# Designing a minibinder for a Mogibacterium PepSY domain-containing protein

Target sequence: MTKIFKIKTLAKFIALAVSISALGSAVGCSSNHDEKAVRKAKVTVQQAEETALKESNGGTVIGYEIDVDNETVVYEITVSDTNSVKEYKIDGESGKVLKVEADNFNSDSEDKALIGAKPQVDLAKAETLVKEKYAKAIIMKLKLDVNENALVYKVTVIDGKQTIDVKMSAVDGAFLTEENEDQDD

Starting binder: SRAQFEREKQIVARELIRALERYERTRSLDQFRRDGRRLKRRLDNGPARKLARRIYNFVLSQLEAQ

Predicted structure:
């Protein structure tokens, strides 16, 4: 039996869920936990990419993000074709497609550059460049995005106890920015 | 930091409730998803980003079931 809540109830849920949330249960100490969960997952990100491509009947993988909720790993694979950008949520244990969301960017003309995008630095090359710079890190996010009308990769890595956010040019592979998220002094 | 997390919690609540109210008026899932993406970008690399994702995903699933 599926519970479907009224919109007003959902608004109260949002307020309650936020008010009871604490640092550490949502972020913080989770970087070591996330790395462990990803290493234990039965499905690799590469296998998730293959599944998403099969489900899409074509297109190009332009990014991925690894979402860890508690110990549950879900891969979010972004596939671009000539009509839209689709996000496939794939279970890290079973490899099943949990959900597919499409976006055609009707009111956001800048993001339309992702539809059918073929950047000079493709995903495989971008991944190689990131691994060369962060050899011991786990890539949690590597996604083609648009920044100030230019194609970039938004990257998140876990390197030891630190989570590092990187922006890299999709034109020439230059590392544009690097910021540590969780700087515990 | 704890202070930044508390500030971002307020942003999560405010923006998701605003997005839900807009959905009630427009019944547009596309607009709700766009509001969610905007919130995700606003919280990019912030300490409340996972909280926002969890709440957004639950609410979106509820709206899709309606």
């Amino acid at each position: 039996m599926t519970k479907i809540f009224k919109i007003k109830t959902l608004a109260k849920f949002i307020a309650l869920a936020v008010s009871i949330s604490a640092l550490g249960s949502a972020v913080g100490c989770s970087s070591n936990h996330d790395e462990k969960a990803v290493r234990k997952a039965k499905v690799t990100v590469q296998q998730a990419e293959e599944t998403a491509l099969k489900e899409s009947n074509g297109g190009t993988v332009i990014g991925y993000e690894i979402d860890v909720d508690n110990e549950t790993v879900v891969y979010e694979i972004t596939v671009s074709d000539t009509n839209s950008v689709k996000e496939y949520k794939i279970d890290g244990e079973s490899g099943k497609v949990l959900k597919v969301e499409a976006d055609n960017f009707n009111s956001d003309s800048e993001d339309k550059a992702l539809i059918g995008a073929k950047p000079q630095v493709d995903l495989a090359k971008a991944e190689t460049l990131v691994k060369e710079k962060y050899a011991k890190a786990i890539i949690m996010k590597l996604k083609l995005d648009v920044n100030e009308n230019a194609l970039v990769y938004k990257v998140t890595v876990i390197d030891g106890k630190q989570t590092i956010d990187v922006k890299m040019s999709a034109v020439d592979g230059a590392f544009l920015t690097e910021e540590n998220e969780d700087q515990d002094d | 930091s704890r202070a930044q997390f508390e500030r971002e919690k307020q942003i999560v609540a405010r923006e998701l409730i605003r997005a839900l109210e807009r959905y009630e008026r427009t019944r547009s899932l596309d607009q709700f998803r766009r509001d969610g993406r905007r919130l995700k970008r606003r919280l990019d690399n912030g300490p409340a980003r996972k909280l926002a994702r969890r709440i957004y995903n639950f609410v979106l699933s509820q709206l899709e079931a309606q």

Every structure here is computed, and each binding outcome is a prediction drawn from a modeled interface, not a measurement.

## Step 1: L20→R

The starting binder is the first incumbent, the best design so far. Its L20, in helix 1, rests against target I7, L10 and A11. Assume L20→R is introduced. Is binding predicted to drop?

Prediction: Yes, sharply, so the incumbent stays. The variant cannot be placed reliably on the target, probably because this nonpolar patch offers arginine's charge no partner.

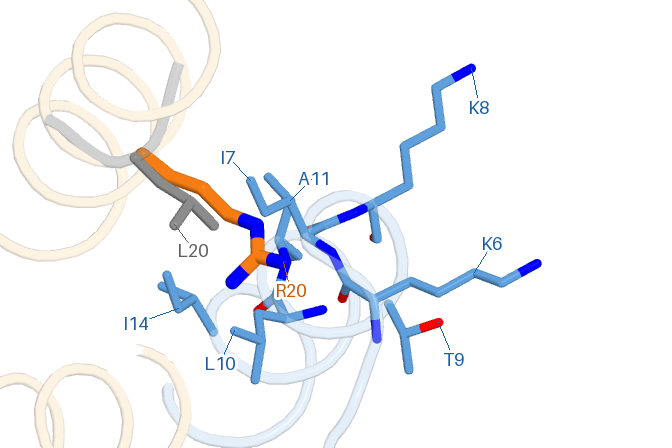
L20→R overlaid on the incumbent's pose near target I7, L10 and A11, with the old side chain gray, the new one orange and target residues blue. Throughout, dashed lines are the polar contacts of just the one model drawn; some don't hold up in repeat predictions, and the text doesn't count them.

## Step 2: Y23→W

Binder Y23, in helix 1, touches target I7. In what direction, if any, would Y23→W move binding?

Prediction: Neither way, and Y23 stays. Tryptophan also touches I7, suggesting that either aromatic ring can cover it.

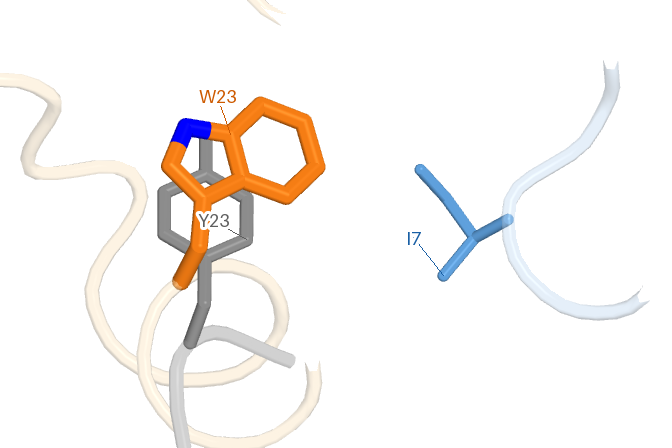
Y23→W beside target I7.

## Step 3: L60→A

Binder L60, in helix 3, only grazes target K99 and E101. Is the L60→A variant worse at binding than the incumbent?

Prediction: Yes, far worse, and L60 is retained. No dependable pose emerges. Such light contacts do not explain the loss; leucine may instead support the binder's own fold.

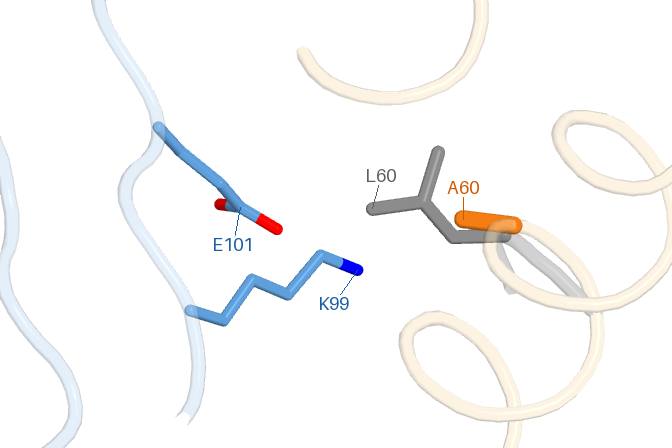
L60→A overlaid on the incumbent's pose near target K99 and E101.

## Step 4: S1→T

Binder S1, at the N-terminus, brushes target L23. Assume S1→T is introduced. Is binding predicted to drop?

Prediction: No, it stays level, and serine remains. Threonine lies against target D184, but exchanging small hydroxyl side chains at a chain end seems to matter little.

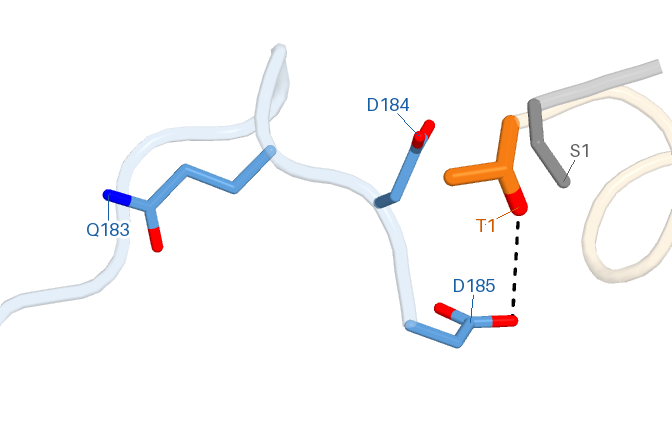
S1→T near target Q183, D184 and D185.

## Step 5: F5→M

Binder F5, in helix 1, sits against target S21, A22, L23 and A26. Which way, if at all, would F5→M move binding?

Prediction: It stays put, and the mutation is dropped. Methionine makes no lasting target contact. Binder K9 trades hydrogen bonds to the backbone of target V18 and S21 for one to the S21 side chain, while binder R37 gains a salt bridge with target E101. The ring's contacts appear dispensable, or these shifts compensate.

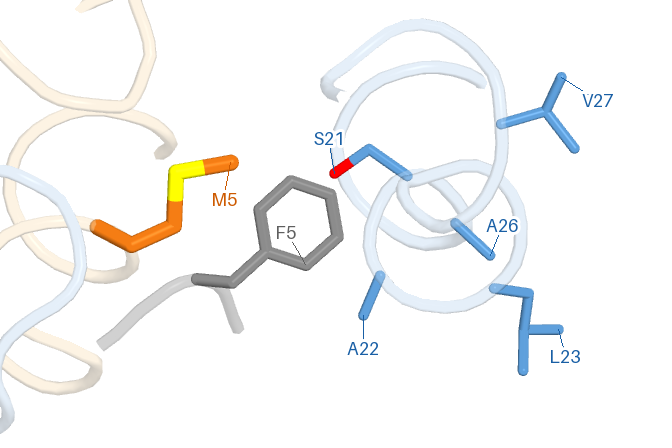
F5→M near target S21, A22, L23 and A26.

## Step 6: K40→F

Binder K40, in helix 2, forms a salt bridge with target E65, close to the like charge of target K143. Does the K40→F variant bind less well than the incumbent?

Prediction: Yes, it is worse, so K40 stays. The model finds no trustworthy pose. Phenylalanine cannot form the salt bridge and likely suits this charged surface poorly.

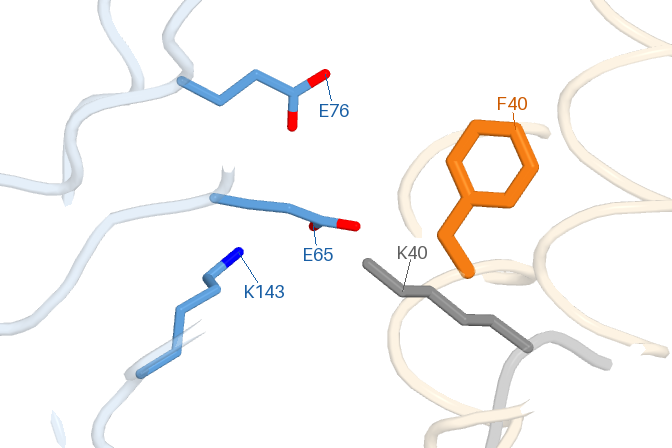
K40→F near target E65, E76 and K143.

## Step 7: G46→S

Binder G46, at the start of helix 3, has no stable contact with the target. Suppose G46→S is introduced. Is binding predicted to drop?

Prediction: No, it rises greatly, and this variant becomes the incumbent. Serine makes no stable contact either, so contacts do not explain the gain. Replacing flexible glycine may steady the beginning of the helix.

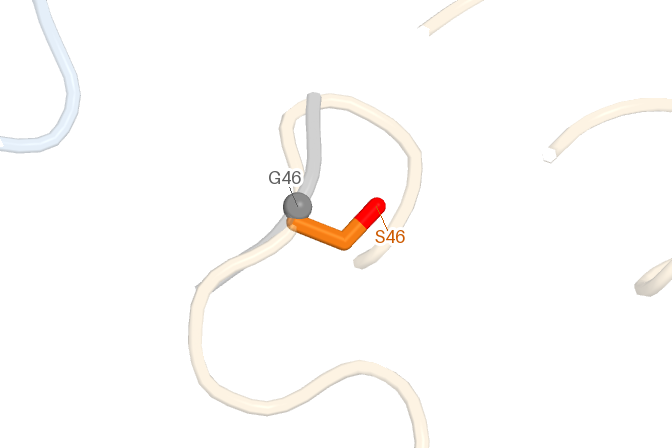
G46→S, with no target residue near enough to draw.

## Step 8: P47→R

Binder P47, next along helix 3, skims target L23. In what direction, if any, would P47→R move binding?

Prediction: Strongly upward, and the new incumbent carries both S46 and R47. Arginine forms salt bridges with target E181 and D182. Binder S1 gains hydrogen bonds to target E179 and N180, while binder F5 leaves target S21, A22 and L23. The positive charge plausibly secures the target's acidic tail, though removing proline may also contribute.

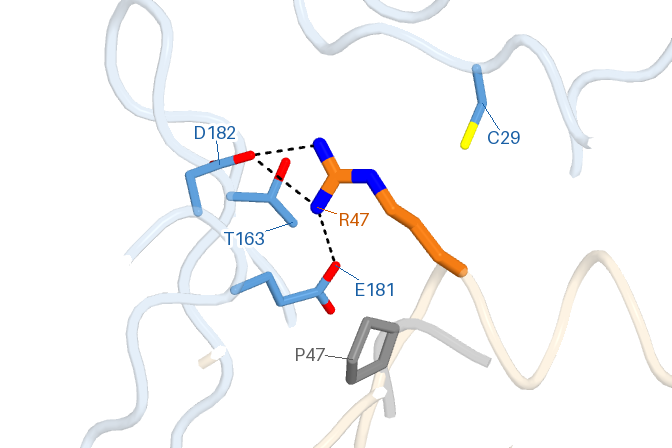
P47→R near target E181 and D182, with the earlier binder overlaid on the variant's pose.

## Step 9: S46→Q

In the current incumbent, binder S46 hydrogen-bonds to target E181 through both side chain and backbone. Is the S46→Q variant a weaker binder?

Prediction: No, they are comparable, and S46 remains. Glutamine keeps the backbone bond and reaches target T156 and T163, while binder R47 adds a backbone bond to E181. Serine's hydroxyl thus seems replaceable, consistent with the earlier gain coming from losing glycine.

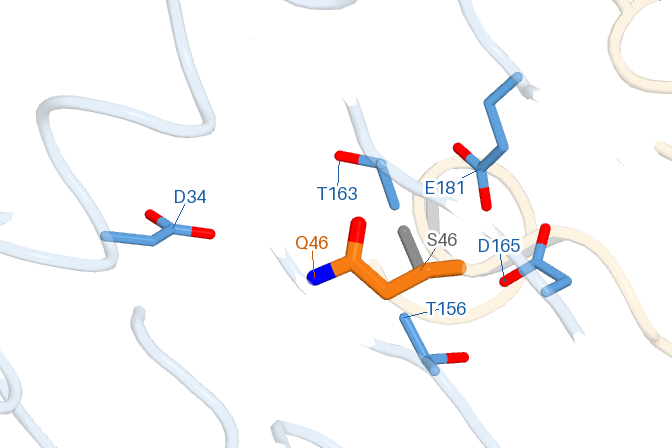
S46→Q near target T156, T163 and E181.

## Step 10: D44→K

Binder D44, in the loop before helix 3, forms a salt bridge with target K167. Assume D44→K is introduced. Is binding predicted to drop?

Prediction: No, it holds level, and D44 stays. Lysine just brushes target D165 and E181, and binder R41 loses its backbone hydrogen bond to target K154. That even charge reversal is tolerated suggests the salt bridge contributes little.

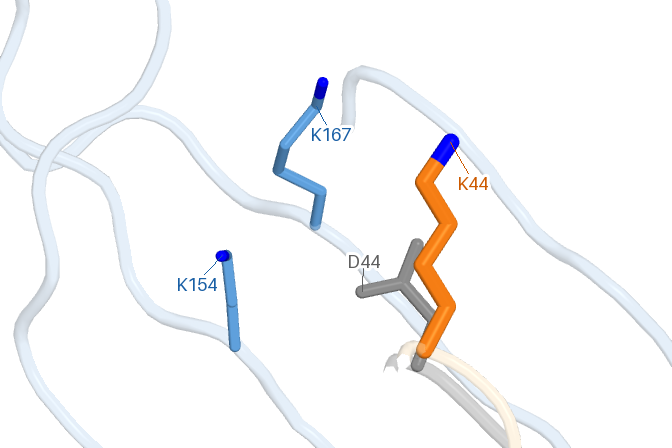
D44→K near target K154 and K167.

## Step 11: V59→P

Binder V59, within helix 3, lies against target I14. Where, if anywhere, would V59→P move binding?

Prediction: Downward, so valine is kept. Proline has no lasting target contact, and the pose shifts. Binder A13, L16 and L20 lose their contacts with target V18, I14 and I7, respectively, although binder R38 and K40 gain salt bridges with target D103 and E65. Proline lacks a backbone NH and probably distorts the helix, disturbing the nonpolar face.

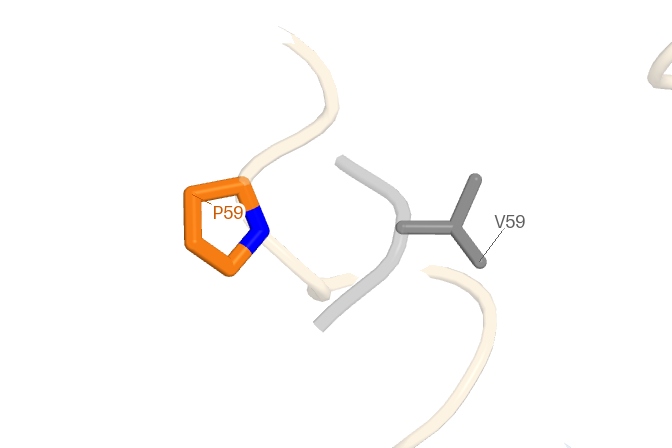
V59→P, with the earlier binder overlaid on the variant's pose and no target residue near enough to draw.

## Step 12: N45→L

Binder N45, in the loop before helix 3, rests against target E181. Is the N45→L variant worse at binding than the incumbent?

Prediction: Yes, it is worse, and N45 stays. Leucine still touches E181, but binder S1 and R2 lose contacts with target N180, Q183 and D184. New contacts, including a salt bridge from binder K40 to target E65, apparently do not compensate. Asparagine may better suit the acidic surroundings or the loop's shape.

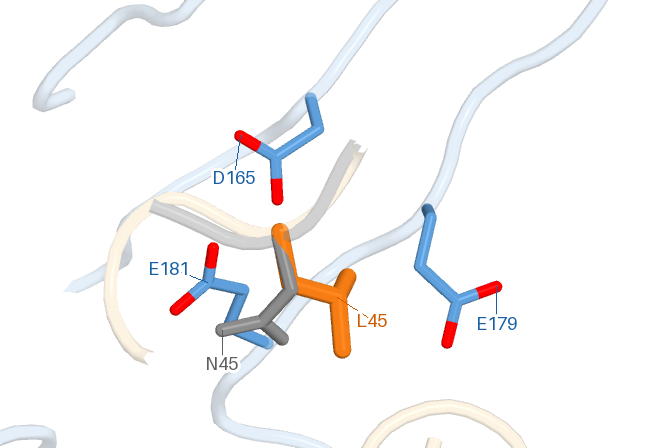
N45→L near target D165, E179 and E181.

## Step 13: E6→F

Binder E6, in helix 1, makes only glancing contact with target A22. Suppose E6→F is introduced. Is binding predicted to drop?

Prediction: No, it is about the same, and E6 remains. The ring finds no steady partner on the target, so its extra bulk likely goes unused.

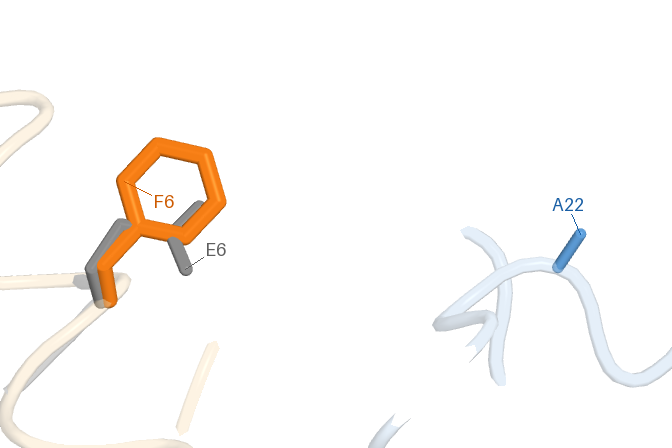
E6→F near target A22.

## Step 14: E6→A

The incumbent still has E6 at the edge of target A22. In what direction, if any, would E6→A move binding?

Prediction: In neither, leaving the incumbent unchanged. Alanine also lacks a steady contact. With large and small replacements both tolerated, this position appears peripheral.

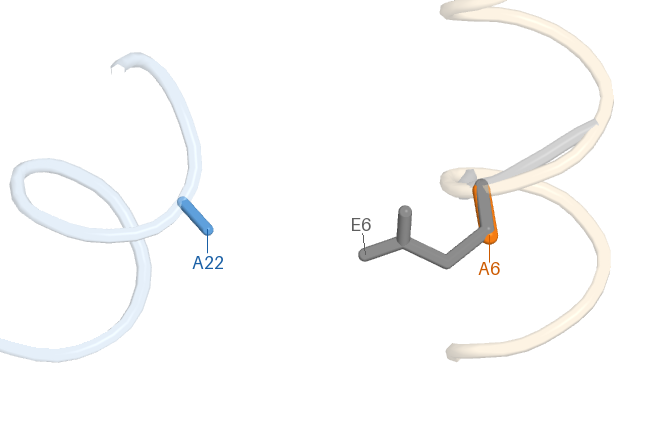
E6→A near target A22.

## Step 15: D44→R

Binder D44 still pairs with target K167. Does the D44→R variant bind less well than the incumbent?

Prediction: No, the two are comparable, and D44 is retained. Arginine hydrogen-bonds to target T177 instead. As with lysine, the result suggests that this position needs no particular charge.

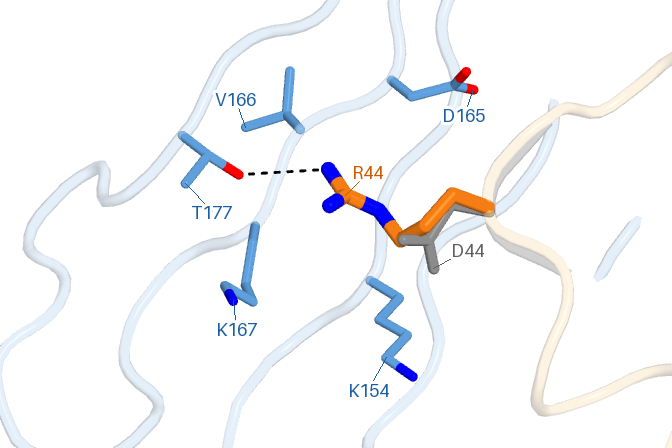
D44→R near target K167 and T177.

## The resulting design

The best design carries G46→S and P47→R. It is predicted to bind far better than the starting binder, and its interface is modeled with confidence.

Final binder: SRAQFEREKQIVARELIRALERYERTRSLDQFRRDGRRLKRRLDNSRARKLARRIYNFVLSQLEAQ

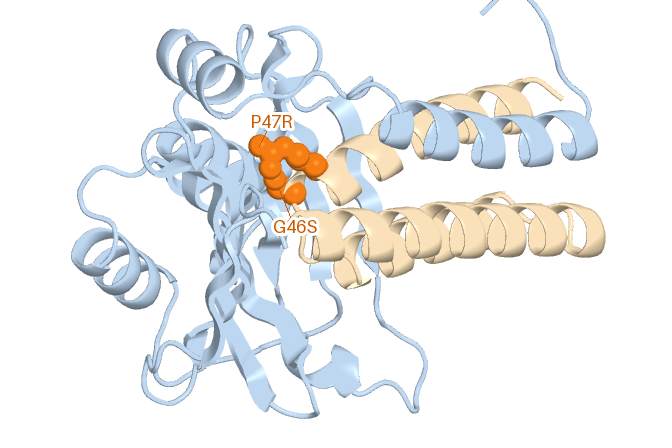
The final complex, with the target pale blue, the binder pale orange and the mutated side chains as orange spheres.

## What this target wants from a binder

The predictions favor a nonpolar face against the target's N-terminal helix. Binder L20 covers target I7, L10 and A11, while binder L16, I17, I55 and V59 surround target I14. Tyrosine and tryptophan serve equally at binder position 23.

They also favor positive side chains facing the target's acidic strands and tail. Binder R47 pairs with target E181 and D182, and binder K40 with target E76 and E87 in the final model. Binder R37, R41, R49, K50, R53 and R54 add salt bridges, though none was tested by mutation.

Around the start of binder helix 3, the predictions favor asparagine over leucine at 45, and serine or glutamine over glycine at 46. Binder positions 1, 5, 6 and 44 tolerate the replacements tried, without predicted gain.

The changes to avoid, on these predictions, are a positive charge at binder position 20, an aromatic ring in place of K40, proline at 59, and trimming L60 to alanine, even though that leucine scarcely meets the target.